# Fitting an antibody Fv to a DprA winged helix domain

The site posed a problem of mixed chemistry: acidic side chains lay beside tryptophans, leucines and a methionine, so a binder had to cover greasy surface while accommodating nearby charge. The target was a DprA winged helix domain-containing protein from Acidobacteriota, possibly a single domain of it. Every structure and binding effect described here was a computational prediction, not a measurement.

Target sequence: MNRLAAGWKMTAAQENVDMLTTDAHITDWLQLIRAEYLEMPGLRLTESQVQRLWGLDPATSQALLAALLDVKFLKRTRHGAYMRTDVS

Starting Fv: VH: QVQLQESGGGLVNLGGSMTLSCVASGFPFRYLAMSWVRQTPEKTLELVAAISSDGSETYYPDTLKGRVTISRDNAKKTLYLQMSSLNFEDTALYYCARIGRAIQALDYWGQGTTVTVSS VL: DIELTQSPPSLPVSLGDQVSISCRSSQSLLHSDGDTNLHWYLQKPGQSPKLVIYKVSNRASGVPDRFSGSGSGTDFTLKISRVAAEDLGLYFCSQQQGLVSTFGSGTKLEIK

This is the structural model for those sequences.
Amino acid sequence: MNRLAAGWKMTAAQENVDMLTTDAHITDWLQLIRAEYLEMPGLRLTESQVQRLWGLDPATSQALLAALLDVKFLKRTRHGAYMRTDVS
Amino acid sequence: QVQLQESGGGLVNLGGSMTLSCVASGFPFRYLAMSWVRQTPEKTLELVAAISSDGSETYYPDTLKGRVTISRDNAKKTLYLQMSSLNFEDTALYYCARIGRAIQALDYWGQGTTVTVSS
Amino acid sequence: DIELTQSPPSLPVSLGDQVSISCRSSQSLLHSDGDTNLHWYLQKPGQSPKLVIYKVSNRASGVPDRFSGSGSGTDFTLKISRVAAEDLGLYFCSQQQGLVSTFGSGTKLEIK
Repeated sequence: MNRLAAGWKMTAAQENVDMLTTDAHITDWLQLIRAEYLEMPGLRLTESQVQRLWGLDPATSQALLAALLDVKFLKRTRHGAYMRTDVS
Repeated sequence: QVQLQESGGGLVNLGGSMTLSCVASGFPFRYLAMSWVRQTPEKTLELVAAISSDGSETYYPDTLKGRVTISRDNAKKTLYLQMSSLNFEDTALYYCARIGRAIQALDYWGQGTTVTVSS
Repeated sequence: DIELTQSPPSLPVSLGDQVSISCRSSQSLLHSDGDTNLHWYLQKPGQSPKLVIYKVSNRASGVPDRFSGSGSGTDFTLKISRVAAEDLGLYFCSQQQGLVSTFGSGTKLEIK
């Protein structure tokens, strides 16, 4: 995974820790979000709920949700919530 | 697969102390808040303590403050509960439980470790 | 400090019965973002509690559609439309606010 393309602001101290660390964090968040939606088929969350519940800034939340929309794991409802594409 | 394994229970004397442990696997432990919940012999459930994912915030019921401490080691994926000044009301089955981020529920529970306070 | 009053404490049933369990909160559980973190757990004999219904009315994965939850504000209900043997055990309602979990006193669903 491309550490810099994963896109979060990095301090000089973070850059010295481990290049894999930034990619691992994004991968962890994607896996966590996917897992909760899989375990809870009826889960519907707005972008603001994603930000508050996972403690993520707006840009990170939007990037993670966009990735999940792009691979068609999630769909957006008329009311701005995100839910699994294979659930009615 | 999410797994939570409690240990450290057993028989303890009135007024004594003990530490319970819970080892987590199958999920990114450092991103999830955790709880200790106990089940009394009467089968009621009571929150004992809870801790945020980074350990910066803790919660204790007023009746337990001052004699219980929750802590976590994210590198070891381990949750701890220290209890002191144990009394008979502390006899219970102690569960480690995970607080799901989206669901805001105790979505996974361990099998529990039994604490029995005797004289 | 939220209290949950759960009733009845015991439900003796025959298989195939429809049953309801009530949970009443001392305060509204409606969160400012429109969410209501009222959940139902089943503890089968010899097992740890498992989530059955989350956020009032949503079934957890693998939970059959004979389970339904309803309610709002302070009054909540769990229904089981056709009780099966695997449904027997101890039911708890619960609420979550941040780190704080509160539990009802439990309802034992058992054969008459």

Numbering ran sequentially along each chain, without an antibody numbering scheme. Binder residues are marked VH or VL. Each step was made on the parent, meaning the best design up to that point.

## Step 1: VH 31

The change was Y to W at position 31 of VH, in CDR-H1, where the tyrosine lay against target D28, W29 and L32. Checked in silico, it looked like a downgrade in binding, and the parent stayed.

The tryptophan reached target H25 and hydrogen-bonded to D28 but left L32. The salt bridge from VH R98 to target E39 also disappeared. The larger ring may have traded away useful hydrophobic contact and shifted the fit.

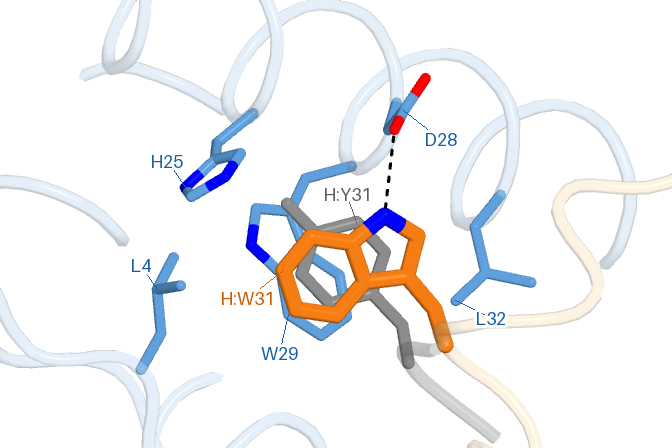
VH Y to W at position 31 is shown with target L4, H25, D28, W29 and L32, with the old side chain gray, the new one orange and target residues blue. Only one of the repeated predictions is pictured each time, with dashes for its possible hydrogen bonds; the text goes by what most predictions agree on, which may be fewer bonds.

## Step 2: VH 31 and 103

VH took Y to H at position 31 and I to Q at position 103, in CDR-H3. The tyrosine had covered target D28, W29 and L32, and the isoleucine had rested on target M40. Set against the parent, the variant had inferior predicted binding and was dropped.

The histidine missed target L32, while the glutamine still met M40. VL Y54 lost its hydrogen bond to the target G42 backbone. Both changes put more polar groups on greasy surface, a plausible cost that could not be divided between them.

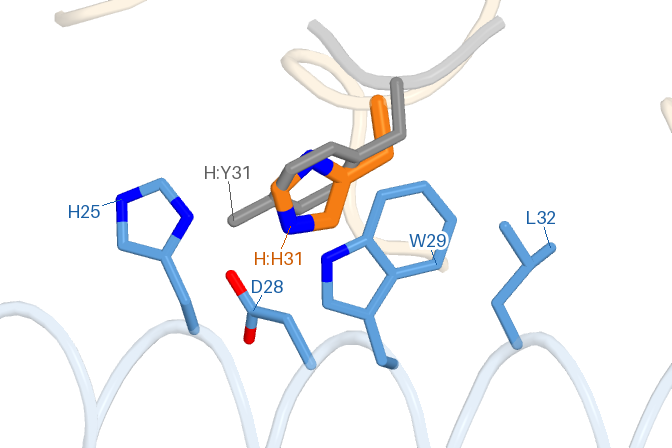
VH Y to H at position 31 is shown with target H25, D28, W29 and L32.

## Step 3: VH 101 and VL 33

This step paired R to S at position 101 of VH with D to E at position 33 of VL. The CDR-H3 arginine had lain along target W29, L53 and W54, hydrogen-bonding to the backbones of the last two and, through its own backbone, to E36. The CDR-L1 aspartate had formed a salt bridge with target R52. Versus the parent, the variant was probably the weaker binder and was not kept.

The serine retained only the target E36 bond and W54 contact. The glutamate, despite its matching charge, found no steady partner. Either loss could have mattered.

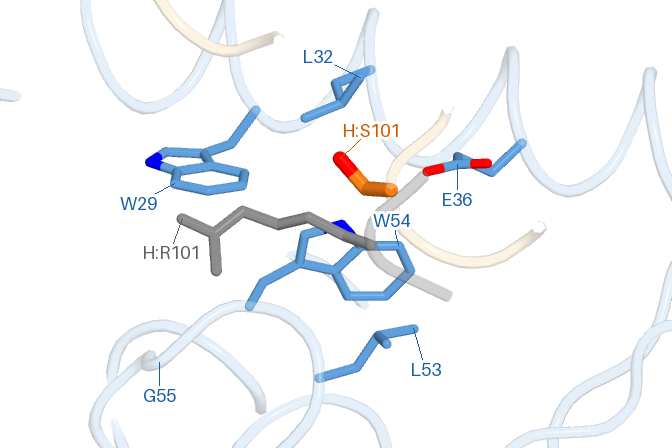
VH R to S at position 101 is shown with target W29, L32, E36, L53, W54 and G55.

## Step 4: VH 31 and 107

VH received Y to L at position 31 and D to T at position 107. The tyrosine had touched target D28, W29 and L32, while the CDR-H3 aspartate had sat near target E36 and E39. With both changes, predicted engagement was greatly enhanced, and this design became the parent.

The leucine kept the tyrosine's partners, and the threonine only grazed target E39 and M40. VH Y108 lost contact with target E39. Relief of repulsion between acids and a compact hydrophobic fit were both plausible explanations, but neither change was tested alone.

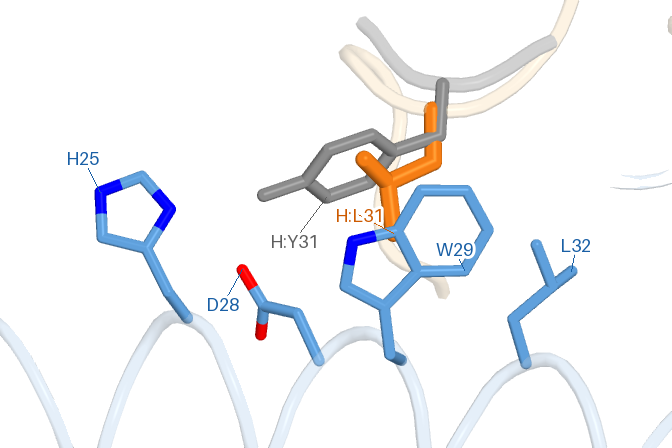
VH Y to L at position 31 is shown with target H25, D28, W29 and L32.

## Step 5: VH 30 and VL 61

The changes were R to K at position 30 of VH and S to Q at position 61 of VL. The arginine had hydrogen-bonded to target H25 and paired with D28. The CDR-L2 serine had touched target E39 and P41, with a backbone-to-backbone hydrogen bond to E39. Affinity was predicted to stay about where it was, so the parent stood.

The lysine kept the salt bridge but not the bond to target H25. The glutamine reproduced the serine's contacts, consistent with an interaction that relied mainly on backbone.

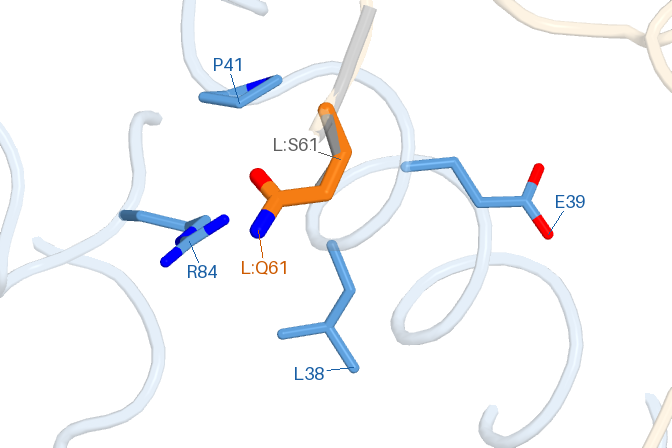
VL S to Q at position 61 is shown with target L38, E39, P41 and R84.

## Step 6: VH 101

VH took R to N at position 101. In this parent, the arginine lay against target W29 and W54 and hydrogen-bonded to E36 and the W54 backbone. With asparagine, the binder appeared in the model to bind far less tightly, and the change was discarded.

The backbone bond to target E36 and the W54 contact survived, but the W29 contact and the bond to W54 did not. A short polar amide may have been poorly accommodated beside the aromatic rings, so lost reach was not necessarily the whole explanation.

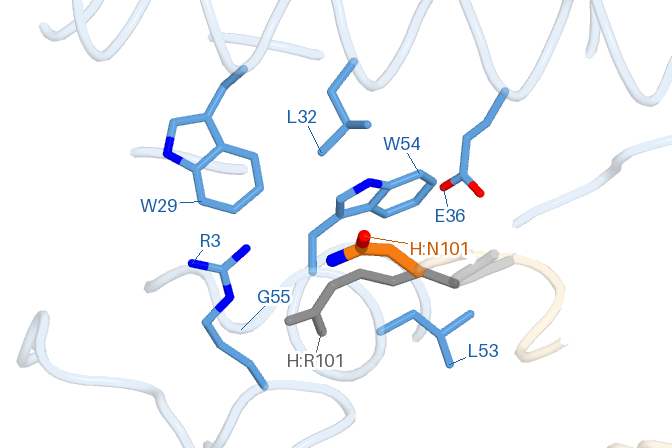
VH R to N at position 101 is shown with target R3, W29, L32, E36, L53, W54 and G55.

## Step 7: VH 27 and 31

CDR-H1 received F to D at position 27 and L to M at position 31. The phenylalanine had only brushed target Q31, while the leucine covered target D28, W29 and L32. Checked in silico, the pair looked like a large binding downgrade and was set aside.

The aspartate ended up near target E39, and the methionine missed target L32. Charge repulsion, poorer packing or a loop unsettled by losing its phenylalanine could each have contributed.

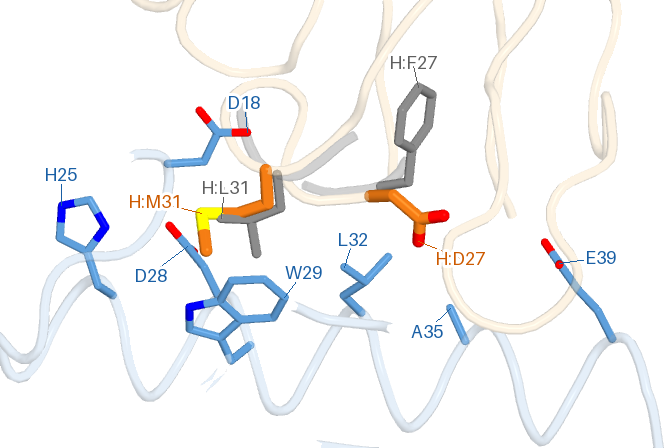
VH L to M at position 31 and F to D at position 27 are shown with target D18, H25, D28, W29, L32, A35 and E39, with the old binder laid onto the new pose.

## Step 8: VH 30 and 102

VH took R to H at position 30 and A to F at position 102. The arginine had engaged target H25 and D28. The alanine had touched target L43 and W54 and bonded through its backbone to E36. Set against the parent, which was retained, the variant was essentially indistinguishable in predicted binding.

The histidine hydrogen-bonded to target D28. The phenylalanine kept the backbone bond and spread across target W29, L32, I33, E36, L43, L45 and W54, while VH R101 stopped packing on W54. There was evidently room for a ring, but the wider contact brought no net gain in this pairing.

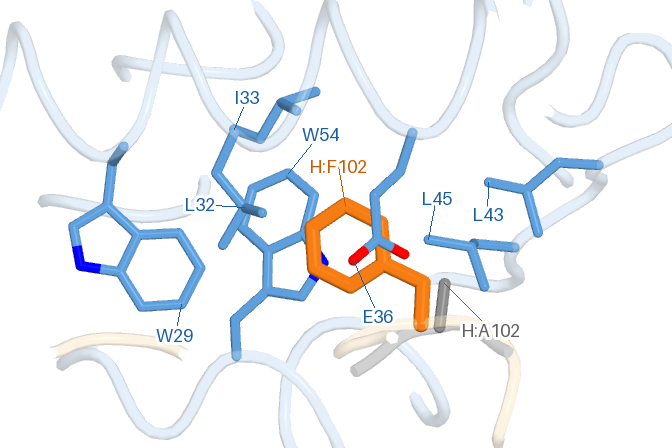
VH A to F at position 102 is shown with target W29, L32, I33, E36, L43, L45 and W54.

## Step 9: VH 101

The change was R to W at position 101 of VH, replacing the arginine that lay on target W29 and W54 and bonded to E36 and the W54 backbone. Versus the parent, this variant was predicted to be much the weaker binder and was dropped.

The tryptophan touched target W29, L32, L53 and W54 and kept the E36 bond, but lost the bond to W54. The contacts alone did not explain so large a fall. A rigid, bulky ring may have fitted awkwardly where a flexible chain had lain.

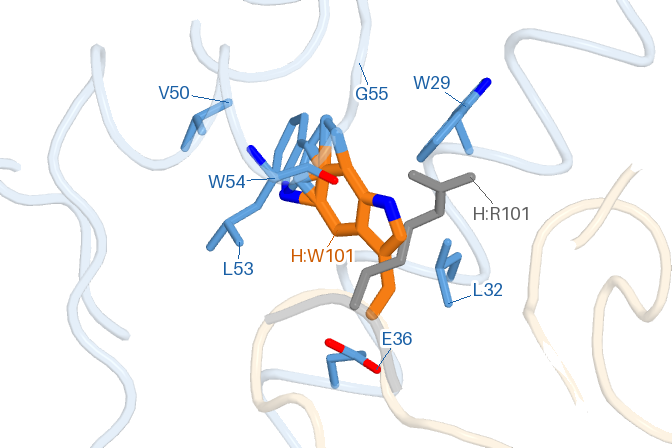
VH R to W at position 101 is shown with target W29, L32, E36, V50, L53, W54 and G55.

## Step 10: VH 27

VH took F to N at position 27, where the phenylalanine had scarcely met target Q31. With this change, modelled engagement was impaired, and the parent stayed.

The asparagine was just as peripheral, and VH Y108 even regained its contact and hydrogen bond with target E39. The interface offered no clear explanation. Phenylalanine here often supports the CDR-H1 fold, a role that would also fit step 7.

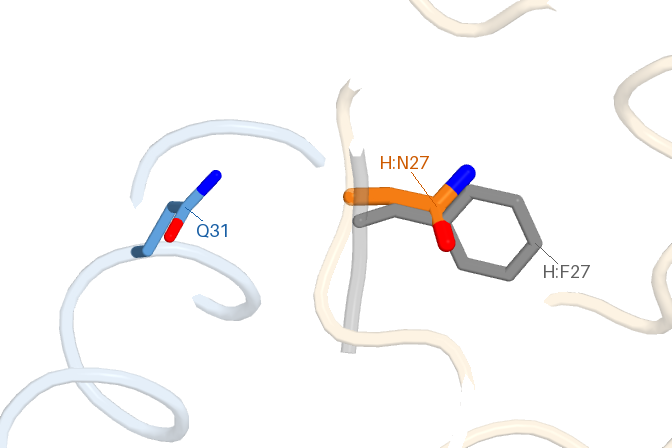
VH F to N at position 27 is shown with target Q31.

## Step 11: VH 31 and 100

VH received L to F at position 31 and G to R at position 100. The leucine had covered target D28, W29 and L32, and the CDR-H3 glycine had lain at the fringe of target E36. Predicted affinity decreased sharply, and neither change was kept.

The complex could not be modelled reliably, so no new contacts could be assigned. Crowding or loss of glycine's backbone freedom was possible, but remained conjecture.

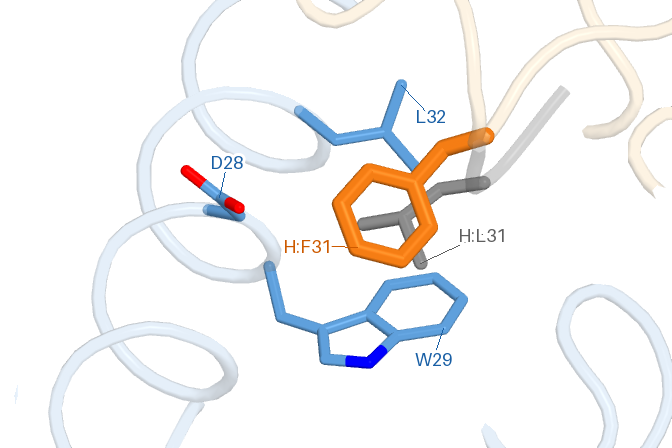
VH L to F at position 31 is shown with target D28, W29 and L32.

## Step 12: VH 26 and 30

CDR-H1 took G to I at position 26 and R to S at position 30. The glycine had only skimmed target Q31, while the arginine engaged target H25 and D28. With both changes, the binder appeared in the model to bind about as tightly, and the parent stood.

The isoleucine's backbone hydrogen-bonded to target Q31, and the serine made no lasting contact. Together with steps 5 and 8, this suggested that the salt bridge from VH 30 was dispensable, although the new bond may have compensated.

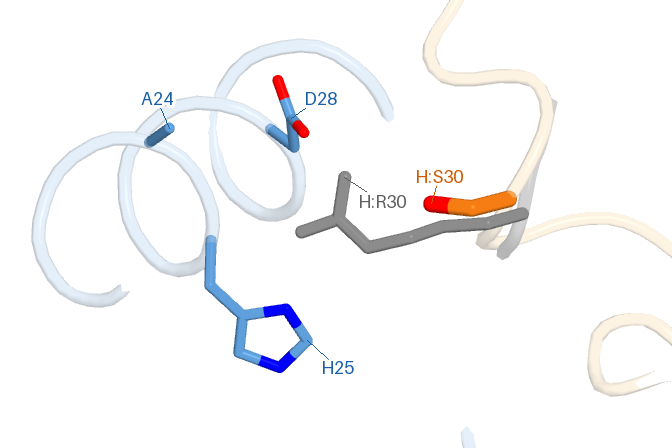
VH R to S at position 30 is shown with target A24, H25 and D28.

## Step 13: VH 28 and 103

The VH changes were P to G at position 28 and I to T at position 103. The proline had rested on target D28 and Q31, and the isoleucine on target M40. Checked in silico, the pair looked like a binding downgrade and was not carried forward.

The glycine had no steady partner. The threonine still met target M40, but VL Y54 lost its bond to the target G42 backbone. A looser CDR-H1 or a hydroxyl against methionine might have been responsible.

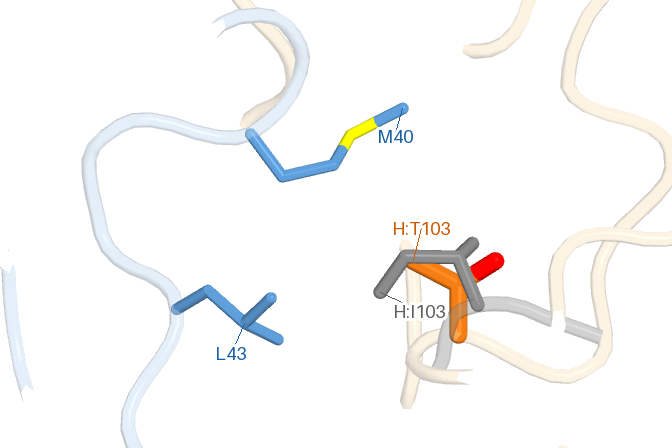
VH I to T at position 103 is shown with target M40 and L43.

## Step 14: VH 103

VH took I to V at position 103, where the isoleucine touched target M40. Set against the parent, the variant had superior predicted binding and replaced it.

The valine still met target M40, while VL L51 lost contact with that residue, so the contacts did not explain the gain. A smaller side chain that stayed nonpolar may have seated more easily, consistent with the poorer showing of the variants carrying glutamine or threonine.

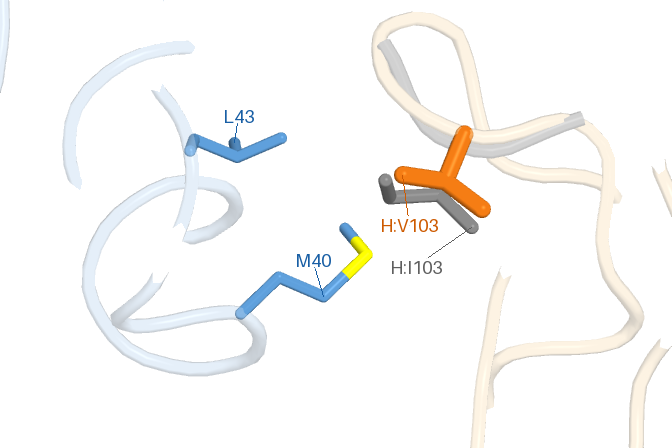
VH I to V at position 103 is shown with target M40 and L43.

## Step 15: VH 31 and 32

VH received L to R at position 31 and L to V at position 32. The first leucine had covered target D28, W29 and L32, and the second had touched target L32. Versus the parent, the variant was probably the weaker binder and was discarded.

The arginine reached target H25 and formed a salt bridge with D28 but left L32, which the valine still touched. As in step 1, a new polar bond apparently failed to repay lost hydrophobic cover, though the valine's share was unknown.

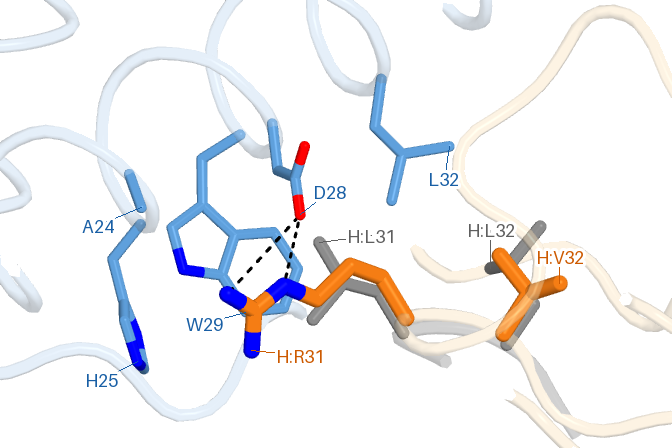
VH L to R at position 31 and L to V at position 32 are shown with target A24, H25, D28, W29 and L32.

## Step 16: VH 32 and 101

VH took L to V at position 32 and R to A at position 101. The leucine had touched target L32, and the arginine had engaged target W29, E36 and W54. With both changes, predicted engagement was roughly preserved, and the parent stayed.

The valine kept its contact, and VH T107 and VL L51 gained contact with target M40. The alanine retained only the target E36 bond and W54 contact, just as serine and asparagine had. Arginine was therefore not indispensable in this setting. A methyl group may have been easier to bury than a small polar group, though the parent and accompanying change also differed.

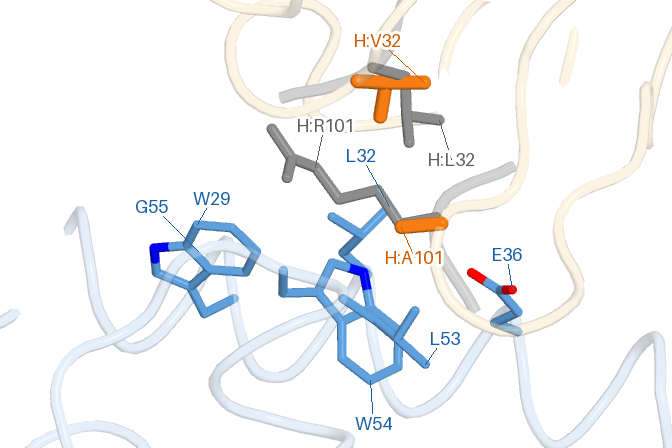
VH R to A at position 101 and L to V at position 32 are shown with target W29, L32, E36, L53, W54 and G55.

## Step 17: VH 28 and VL 54

This step paired P to Q at position 28 of VH with Y to L at position 54 of VL. The proline had touched target D28, Q31 and L32. The framework tyrosine had lain on target M40 and hydrogen-bonded to the G42 backbone. Affinity was predicted to increase, and both changes were carried forward.

The glutamine kept target D28 and L32 and hydrogen-bonded to Q31. The leucine kept M40 but gave up the G42 bond. CDR-H3 also resettled, with VH A102 shifting from target L43 and W54 toward L45. The new bond or the repacking could have helped, and neither change was isolated.

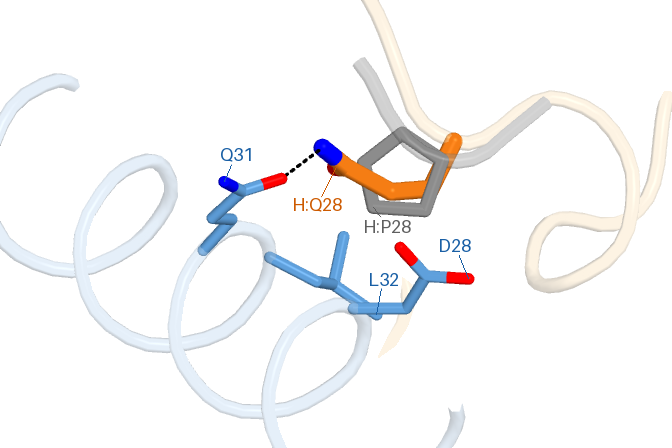
VH P to Q at position 28 is shown with target D28, Q31 and L32.

## The resulting design

The design from step 17 was the best overall, with a confidently modelled interface and far better predicted binding than the start. In VH it carried P to Q at position 28, Y to L at position 31, I to V at position 103 and D to T at position 107. In VL it carried Y to L at position 54.

Final Fv: VH: QVQLQESGGGLVNLGGSMTLSCVASGFQFRLLAMSWVRQTPEKTLELVAAISSDGSETYYPDTLKGRVTISRDNAKKTLYLQMSSLNFEDTALYYCARIGRAVQALTYWGQGTTVTVSS VL: DIELTQSPPSLPVSLGDQVSISCRSSQSLLHSDGDTNLHWYLQKPGQSPKLVILKVSNRASGVPDRFSGSGSGTDFTLKISRVAAEDLGLYFCSQQQGLVSTFGSGTKLEIK

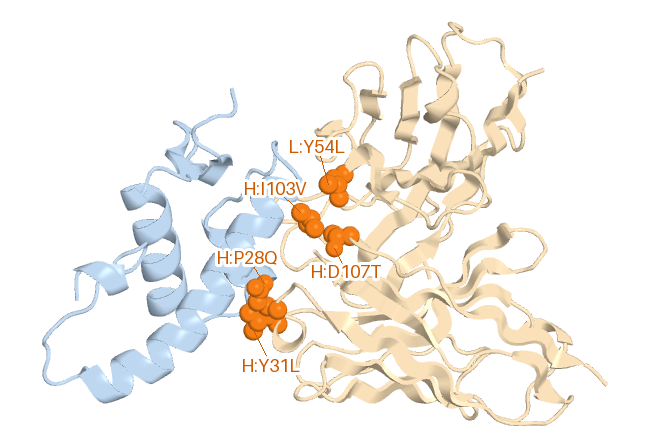
The whole final complex is shown with the target pale blue, the binder pale orange and the side chains that differ from the start as orange spheres.

## What the predictions favored

The predictions favored moderately sized nonpolar side chains on the target's greasy patches: leucine at VH 31 against target W29 and L32, and valine at VH 103 with leucine at VL 54 around target M40. Every variant in which VH 31 lost target L32 fared worse. Only the valine's benefit was shown in isolation.

Polar contacts framed these patches. Target E36 took backbone hydrogen bonds from VH 101 and 102, and target E39 met VH R98 and the backbone of VL 61. Target R52 paired with VL D33 and D35, and target Q31 bonded to VH Q28. At VH 101, beside target W29 and W54, the predictions favored arginine, tolerated alanine in one pairing, and strongly disfavored asparagine and tryptophan. VH 30, VH 102 and VL 61 appeared more permissive.

The predictions argued against acids near target E36 and E39, polar replacements at VH 27 or 103, and added bulk at VH 31. A neutral VH 107 belonged to the largest predicted gain, while wider contact or an extra salt bridge did not by itself signal tighter predicted binding.